Designing a minibinder against histidinol-phosphatase

The starting design is an 83-residue minibinder that lays its β-strands against a helix and the following loop and strand of its target, a histidinol-phosphatase from Erysipelotrichales. All structures and binding effects described here are predicted by computation, and none has been measured.

Target sequence, possibly one domain of the enzyme: MYEPEFYEANTDEDVLRYANLIRKACEKGLPDIIAHPDLFMFSKPQWTPACEEAARIICQSACDAGIPIEINLNGLKYGKRQIGEEWRYTYPYRAFWKVAEQYPVDVVYGLDAHTPEKYADKKCFEIVDHEIVYGLNLHKRTKLMFEKKL

Starting binder sequence: VEFDDDLYLLVRRSPDYGGRYLDAQLIETDPDGKKFAVAFRMRAERFPGLVIDDKGNASFADADADDDDDRAVLRARFPLLAR

Structure prediction before any mutation:
């Protein structure tokens, strides 16, 4: 799997390209869950009007496709770092989720396989709930989102 | 799997989600050769014959040497992916 080159992208143009590629994927009927949709903030120094527009494109695309977007807990493993003028996690990023609460999109919590164990679950959920999505009315499908099906 | 000259879908079986999902990336290359990728999950049950090799290439398990049959099945399941 590619590492997305947009991890290096700090421009508004790249942010909008990220969002438009998600829209294109949804228009092609590919996703069943949009992973870490706020990844465009990974190294972006400031939330700009283009970031706002990107978030709206992504959330609308998910709604149109009838699929959830994912708060990815894996971003917490990098710890907080200085990005622009903020001391923050690379993702999740609160401003994205403030946009997301304006949409009737379902939100799920996700982890990558490399997240070792275990100590991730409870602590990571608390960090996200207290620091990222505090006060937001998201349509959460809870942390038991991986129900097995025969 | 290539959908057109500048758009690729890479998939693998997800190590997460109890084996029910594929990890996927849609990759777009611009004219300068710069690549952008977005990640998402796909339910594996939507593609019951889909086989993922070690390089991430998708195919159908019962496909013969006829590449047109494989492409026809993909287009039938994803009509917006045609060309």
């Amino acid at each position: 799997m590619y590492e997305p080159e947009f991890y290096e992208a700090n421009t508004d143009e790249d942010v909008l390209r990220y969002a438009n590629l998600i829209r294109k994927a949804c228009e092609k009927g590919l996703p069943d869950i949009i992973a870490h949709p706020d990844l465009f903030m990974f190294s972006k120094p400031q939330w700009t009007p283009a970031c706002e527009e990107a978030a709206r494109i992504i959330c609308q695309s998910a709604c149109d496709a009838g699929i959830p977007i994912e708060i990815n807990l894996n971003g917490l493993k990098y710890g907080k770092r200085q990005i622009g003028e903020e001391w923050r996690y690379t993702y999740p990023y609160r401003a994205f989720w403030k946009v997301a609460e304006q949409y009737p999109v379902d939100v799920v919590y996700g982890l990558d396989a490399h997240t070792p164990e275990k100590y991730a679950d409870k602590k990571c959920f608390e960090i996200v709930d207290h620091e990222i999505v505090y006060g937001l009315n998201l349509h959460k499908r809870t942390k038991l989102m991986f129900e097995k099906k025969l | 799997v290539e959908f057109d000259d500048d758009l690729y879908l890479l998939v693998r079986r997800s190590p997460d989600y109890g084996g029910r999902y594929l990890d996927a990336q849609l990759i777009e290359t611009d004219p300068d050769g710069k690549k952008f990728a977005v990640a998402f999950r796909m339910r594996a049950e939507r593609f019951p014959g889909l086989v993922i090799d070690d390089k991430g290439n998708a195919s159908f398990a019962d496909a013969d040497a006829d590449d047109d049959d494989d492409r026809a099945v993909l287009r039938a399941r994803f009509p917006l992916l045609a060309r």

Binder L26, V38 and F40 cover a hydrophobic patch that includes target L21, A25 and L30. Binder A39, R41 and R43 make backbone hydrogen bonds along target D32 to A35. Salt bridges flank this core: binder E28 pairs with target R17 and K24, binder D30 with target R17, and binder R46 with target D32. Each round mutates the current lead, the best binder so far, and is judged against it.

Round 1 tries T29N+M42F. How does an aromatic ring fare in place of a strand methionine?

Result: the design is inferior by the score. Binder M42 rests on target L30, whereas F42 lies against the charged target D32. Binder L9 also loses target L30, and binder F40 trades target A25 for I34. Position 29 only grazes target R17 either way. Poorer hydrophobic coverage may be the cost, though neither mutation is tested alone. The starting design remains the lead.

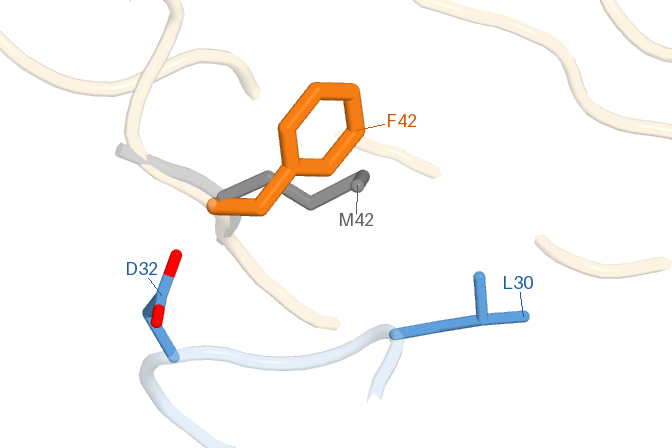
M42F beside target L30 and D32, with the old side chain gray, the new one orange and target residues blue. Here and below, any dashes link polar atoms that lie close in one sampled model; the description keeps to bonds found in a majority of the models.

Round 2 makes A24K+T29V. What comes of changing two residues at the fringe of the binder's second strand?

Result: a large predicted loss, and both mutations are dropped. Binder A24 and T29 only brush target M1 and R17, respectively, yet the mutant cannot be placed on the target with confidence. Such light contacts do not explain the outcome.

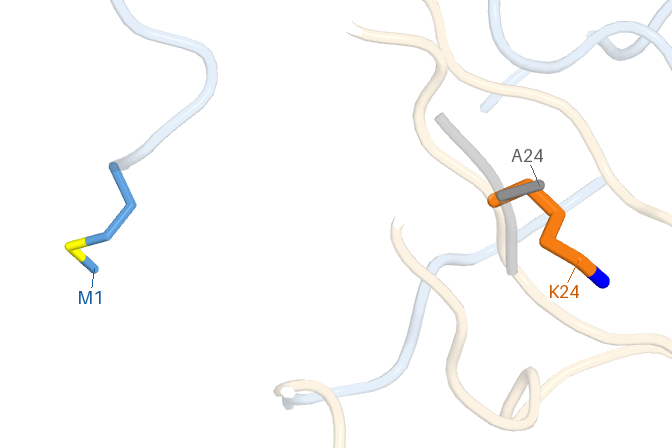
A24K near target M1.

Round 3 brings F3Q+L26I. Does the shape of the aliphatic side chain at 26 matter?

Result: the score is about level, so the lead stays. Binder I26 meets target L21 and A25 just as leucine does, and loop position 3 has no lasting contact as either residue. Elsewhere, binder L9 leaves target L30, while binder Y17 and R41 pick up target I33 and A35.

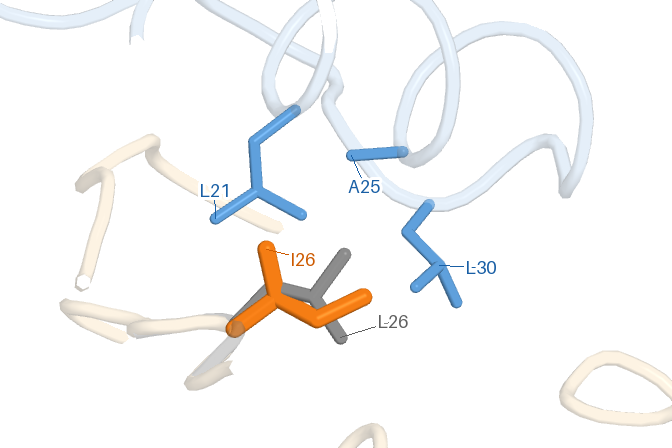
L26I with target L21, A25 and L30.

Round 4 introduces Y17P+A39S. What happens with a proline in a binder loop and a serine in the third strand?

Result: the modelled interface improves, and this pair enters the lead. Binder Y17's hydrogen bond to target E70 disappears, and P17 makes no consistent contact in its place. Binder S39 keeps alanine's backbone bond to target A35. Proline might help by stiffening the loop, but the contacts neither explain the gain nor show which mutation supplies it.

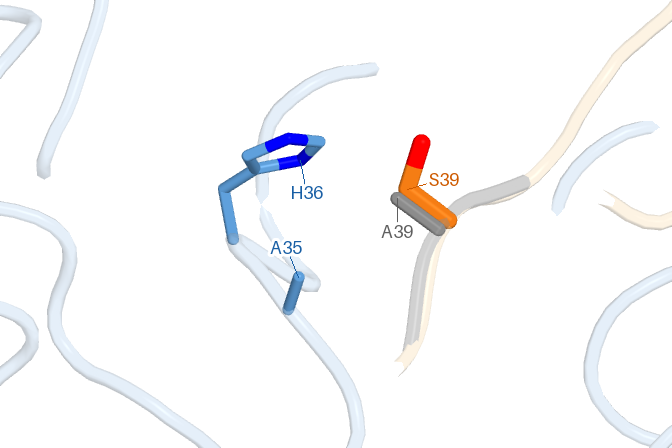
A39S next to target A35 and H36.

Round 5 tests P15E+R46N. How do these two polar loop replacements perform?

Result: computed binding goes down, and the lead is unchanged. Binder R46 forms a salt bridge with target D32 and hydrogen bonds to the backbone of target G29 and L30. The shorter, neutral N46 manages only a hydrogen bond to D32. Binder E15 adds a bond to target H114 where proline had no stable contact, but binder S39 loses its bond to target A35. The thinner network at 46 is a plausible cause.

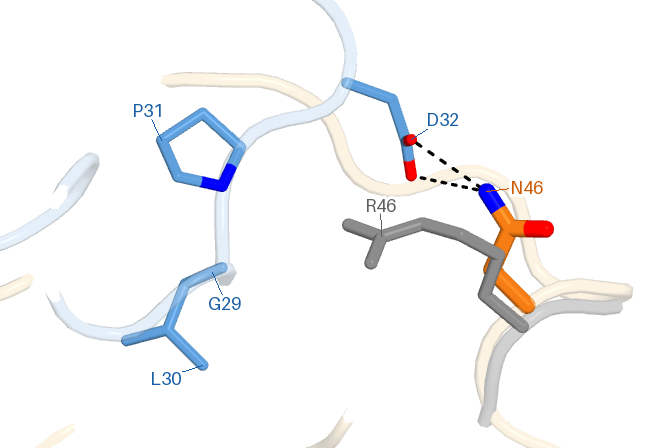
R46N beside target G29, L30, P31 and D32.

Round 6 applies E28Q+R46L. What is the effect of removing a charge from each side of the core?

Result: a predicted loss, so neither is kept. Binder Q28 still touches target L21 but lacks glutamate's salt bridge to target K24. Binder L46 hardly reaches target D32, and its side chain cannot make arginine's hydrogen bonds. The binder shifts, and its F3 comes off target L30. Either missing charge could be responsible.

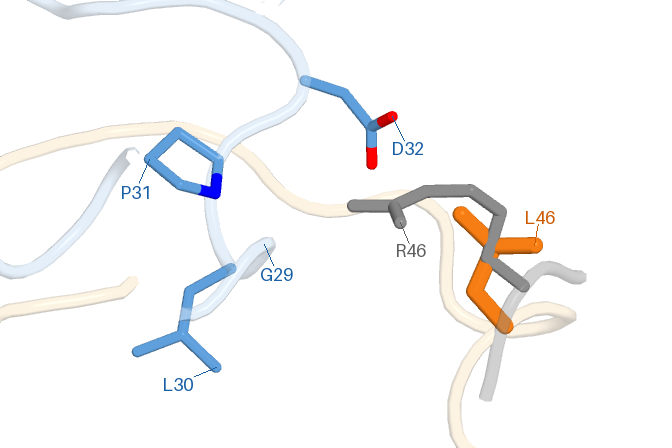
R46L with the target loop from G29 to D32.

Round 7 pairs A37W+R43M. What does a much larger residue do in the third strand?

Result: predicted binding holds steady, and the pair is not adopted. Binder A37 scarcely meets the target, while W37 lies against target Y2, P4 and Y7 and makes a backbone hydrogen bond with Y7. Added contact evidently need not mean a gain. Binder M43 preserves arginine's packing and backbone bond with target D32, which suggests that this position does not depend on charge.

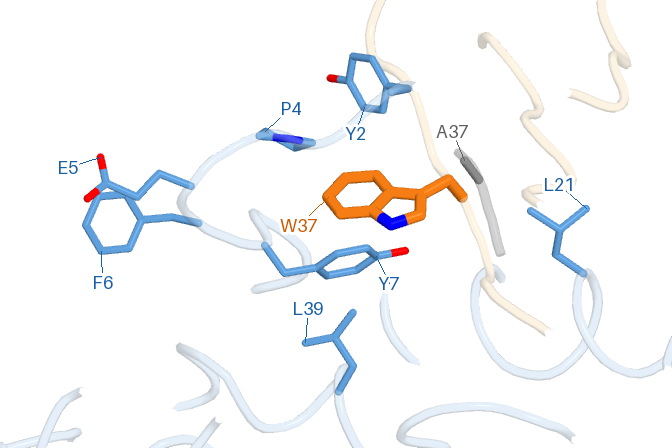
A37W among target residues including Y2, P4 and Y7.

Round 8 makes D30Q+V38L. How does the interface respond to two slightly longer side chains?

Result: the modelled interface deteriorates sharply, and the lead stands. Binder D30's salt bridge to target R17 gives way to a glancing contact from Q30. Binder L38 touches the same target Y18, L21 and I22 as valine, but the binder moves and its F40 loses target A25. Leucine may crowd a snug site, the salt bridge may be important, or both.

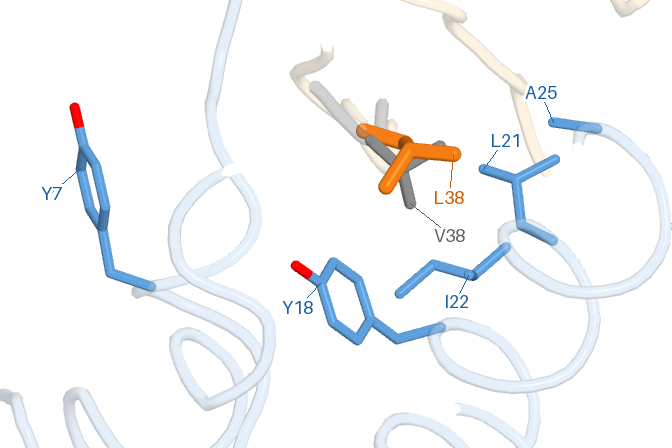
V38L facing target Y18, L21, I22 and A25.

Round 9 tries L9M+E28N. What follows from a methionine in the first strand and a short amide in the second?

Result: the mutant is inferior by the score and is set aside. Binder M9 keeps leucine's contact with target L30, although binder F3 loses its own. Binder N28 gives up the salt bridge to target K24 and only skims target R17 and L21. As in round 6, removing the acid at 28 accompanies a predicted loss.

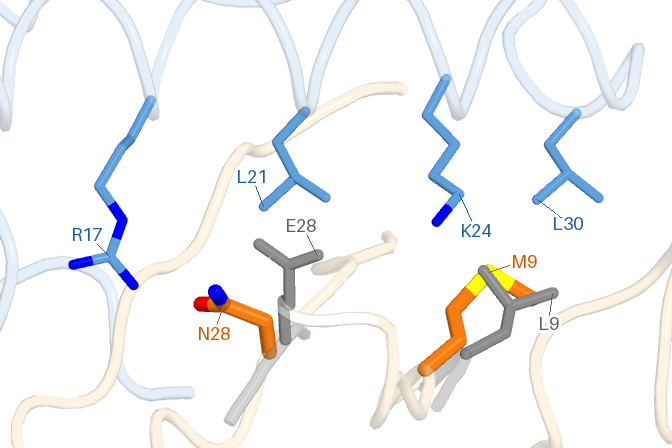
E28N and L9M with target R17, L21, K24 and L30.

Round 10 brings Q25V+F36E. How does an acid fare in place of an interface phenylalanine?

Result: no clear predicted gain or loss, so the lead stays. Binder F36 lies on target D14 and R17, while E36 settles against target R17, Y18 and L21. Binder V25 lacks glutamine's contact with target Y2. The binder repositions, and its E28 and K34 gain backbone hydrogen bonds with target R17, perhaps offsetting what is lost.

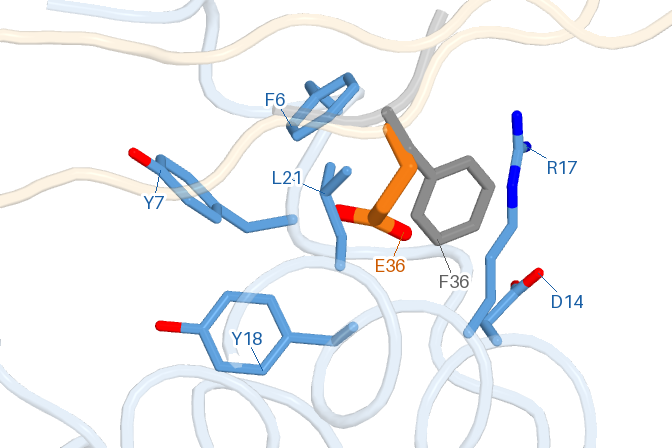
F36E near target D14, R17, Y18 and L21.

Round 11 introduces L7Q+L26F. What happens when one strand leucine becomes polar and another aromatic?

Result: computed binding goes up, and both mutations join the lead. Binder L26 covers target L21 and A25, and F26 extends that coverage to target K24, K28 and L30. Binder Q7 largely withdraws from the two lysines that L7 touches. As the binder shifts, its E2 gains a backbone hydrogen bond with target K28 and its R83 bonds to the backbone of target P31, while its S39 loses the bond to target A35. The ring plausibly fills space that leucine and isoleucine leave open, though its effect cannot be separated from that of Q7.

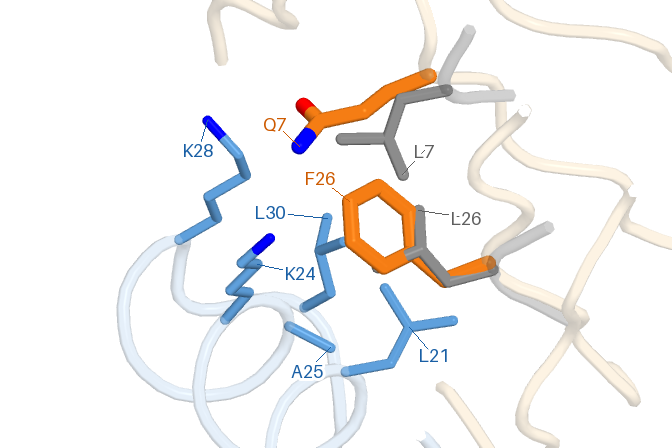
L26F and L7Q against target L21, K24, A25, K28 and L30.

Round 12 tests K34R+L81R. What do two arginines at the periphery do?

Result: the score is essentially unchanged, and neither is carried forward. Binder R34 forms a salt bridge with target D14 that lysine does not, while position 81 has no lasting contact before or after. Binder R12 loses target Y2. An exposed salt bridge competes with water, so it may be worth little.

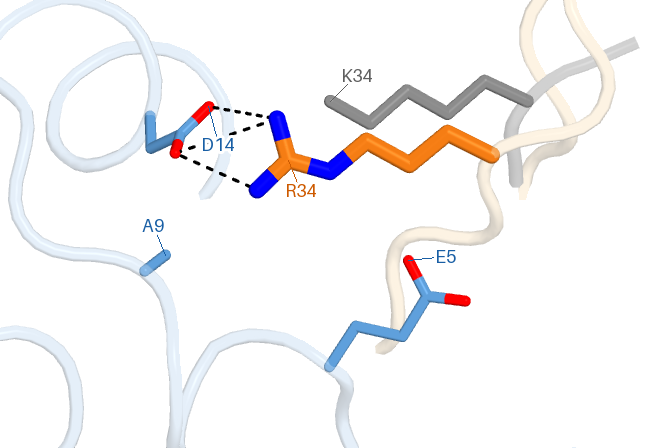
K34R near target E5, A9 and D14.

Round 13 applies S14R+L50A. What comes of lengthening a loop residue and trimming one in the fourth strand?

Result: the modelled interface is neither better nor worse, and the lead holds. Unlike serine, binder R14 reaches the backbone of target L111 with a hydrogen bond. Position 50 makes no regular target contact as either residue. Again, an extra peripheral bond comes without a predicted gain.

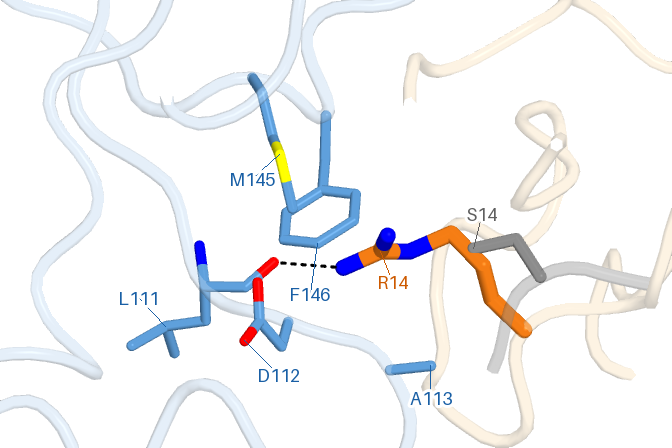
S14R near target L111, D112 and A113.

Round 14 makes R20E+Y21F. Do a charge reversal and the removal of a hydroxyl register?

Result: computed binding stays about the same, so the lead is retained. Binder position 20 has no stable target contact with either charge. Binder F21 rests on target I33 as tyrosine does, suggesting that the hydroxyl is dispensable.

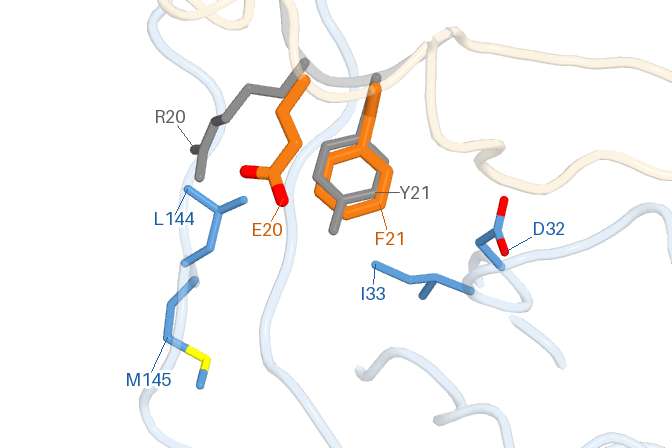
Y21F and R20E near target D32, I33, L144 and M145.

Round 15 tries F3I+E28K. How do an aliphatic residue at 3 and a positive charge at 28 fare?

Result: a predicted loss, and the pair is discarded. In the current lead, binder F3 lies on target K28 and L30, but I3 holds neither. Binder E28 bridges to target R17 and K24, whereas lysine keeps only the contact with target L21 and is likely repelled by those basic residues. The shifted binder gains salt bridges from its D32 and K34 to target R17 and D14, but its M42 leaves target L30 and its E2 loses the bond to target K28. Both mutations may contribute.

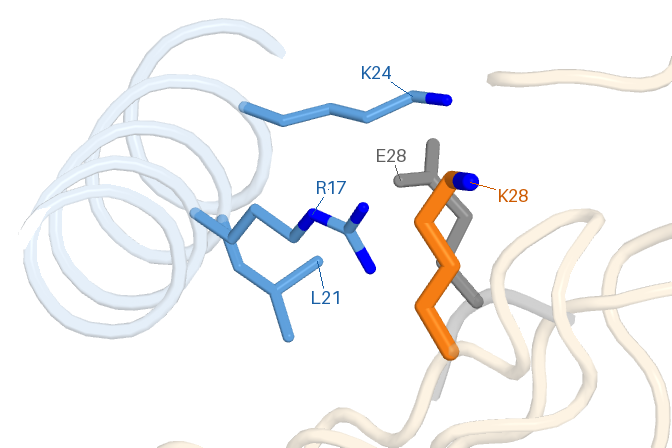
E28K facing target R17, L21 and K24.

Round 16 pairs F3D+Y21L. What is the effect of replacing two aromatic residues?

Result: the modelled interface deteriorates, and the lead stays. Binder D3 loses phenylalanine's contacts with target K28 and L30, and binder L21 only grazes target I33, which both rings at this position cover. The hydrogen bonds from binder E2 and R83 also vanish. Either lost ring could matter. F3Q is tolerated in round 3, perhaps because F3 is not engaged with the target in the starting design.

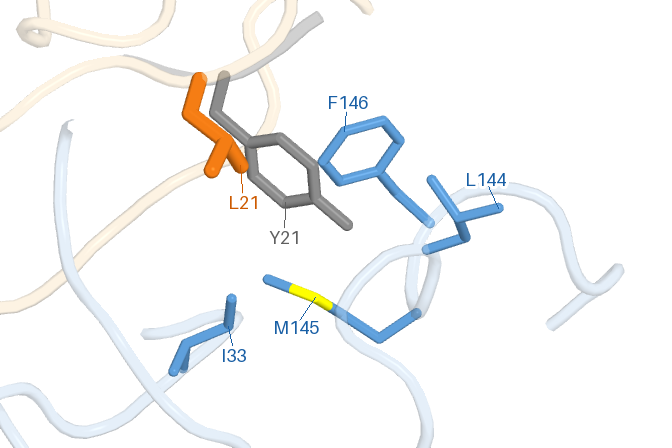
Y21L beside target I33, L144, M145 and F146.

The best design overall is the lead from round 11, carrying L7Q+Y17P+L26F+A39S. It is superior to the start by the score, and its interface is predicted with confidence.

Final binder sequence: VEFDDDQYLLVRRSPDPGGRYLDAQFIETDPDGKKFAVSFRMRAERFPGLVIDDKGNASFADADADDDDDRAVLRARFPLLAR

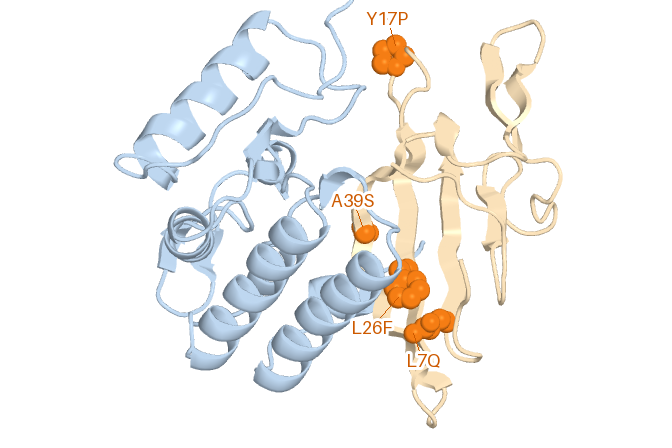
The whole final complex, with the target pale blue, the binder pale orange and the side chains that differ from the start as orange spheres.

Because every round changes two residues, the preferences at single positions are inferences. The predictions favor broad hydrophobic coverage of target L21, A25 and L30, with phenylalanine at binder 26, supported by binder F3, V38, F40 and M42. They also favor an aromatic ring at binder 21 over target I33. Beside this core, the binder's backbone at 41 and 43 bonds to target D32 and I33.

The favored charges complement the target: acids at binder 28 and 30 facing target R17 and K24, and arginine at binder 46 gripping target D32 and the neighboring backbone. The predictions advise against removing these charges, and suggest caution with larger residues at binder 38 and 42 and with the A24K+T29V pair. Extra peripheral contacts from binder 14, 34 or 37 come with no clear predicted benefit.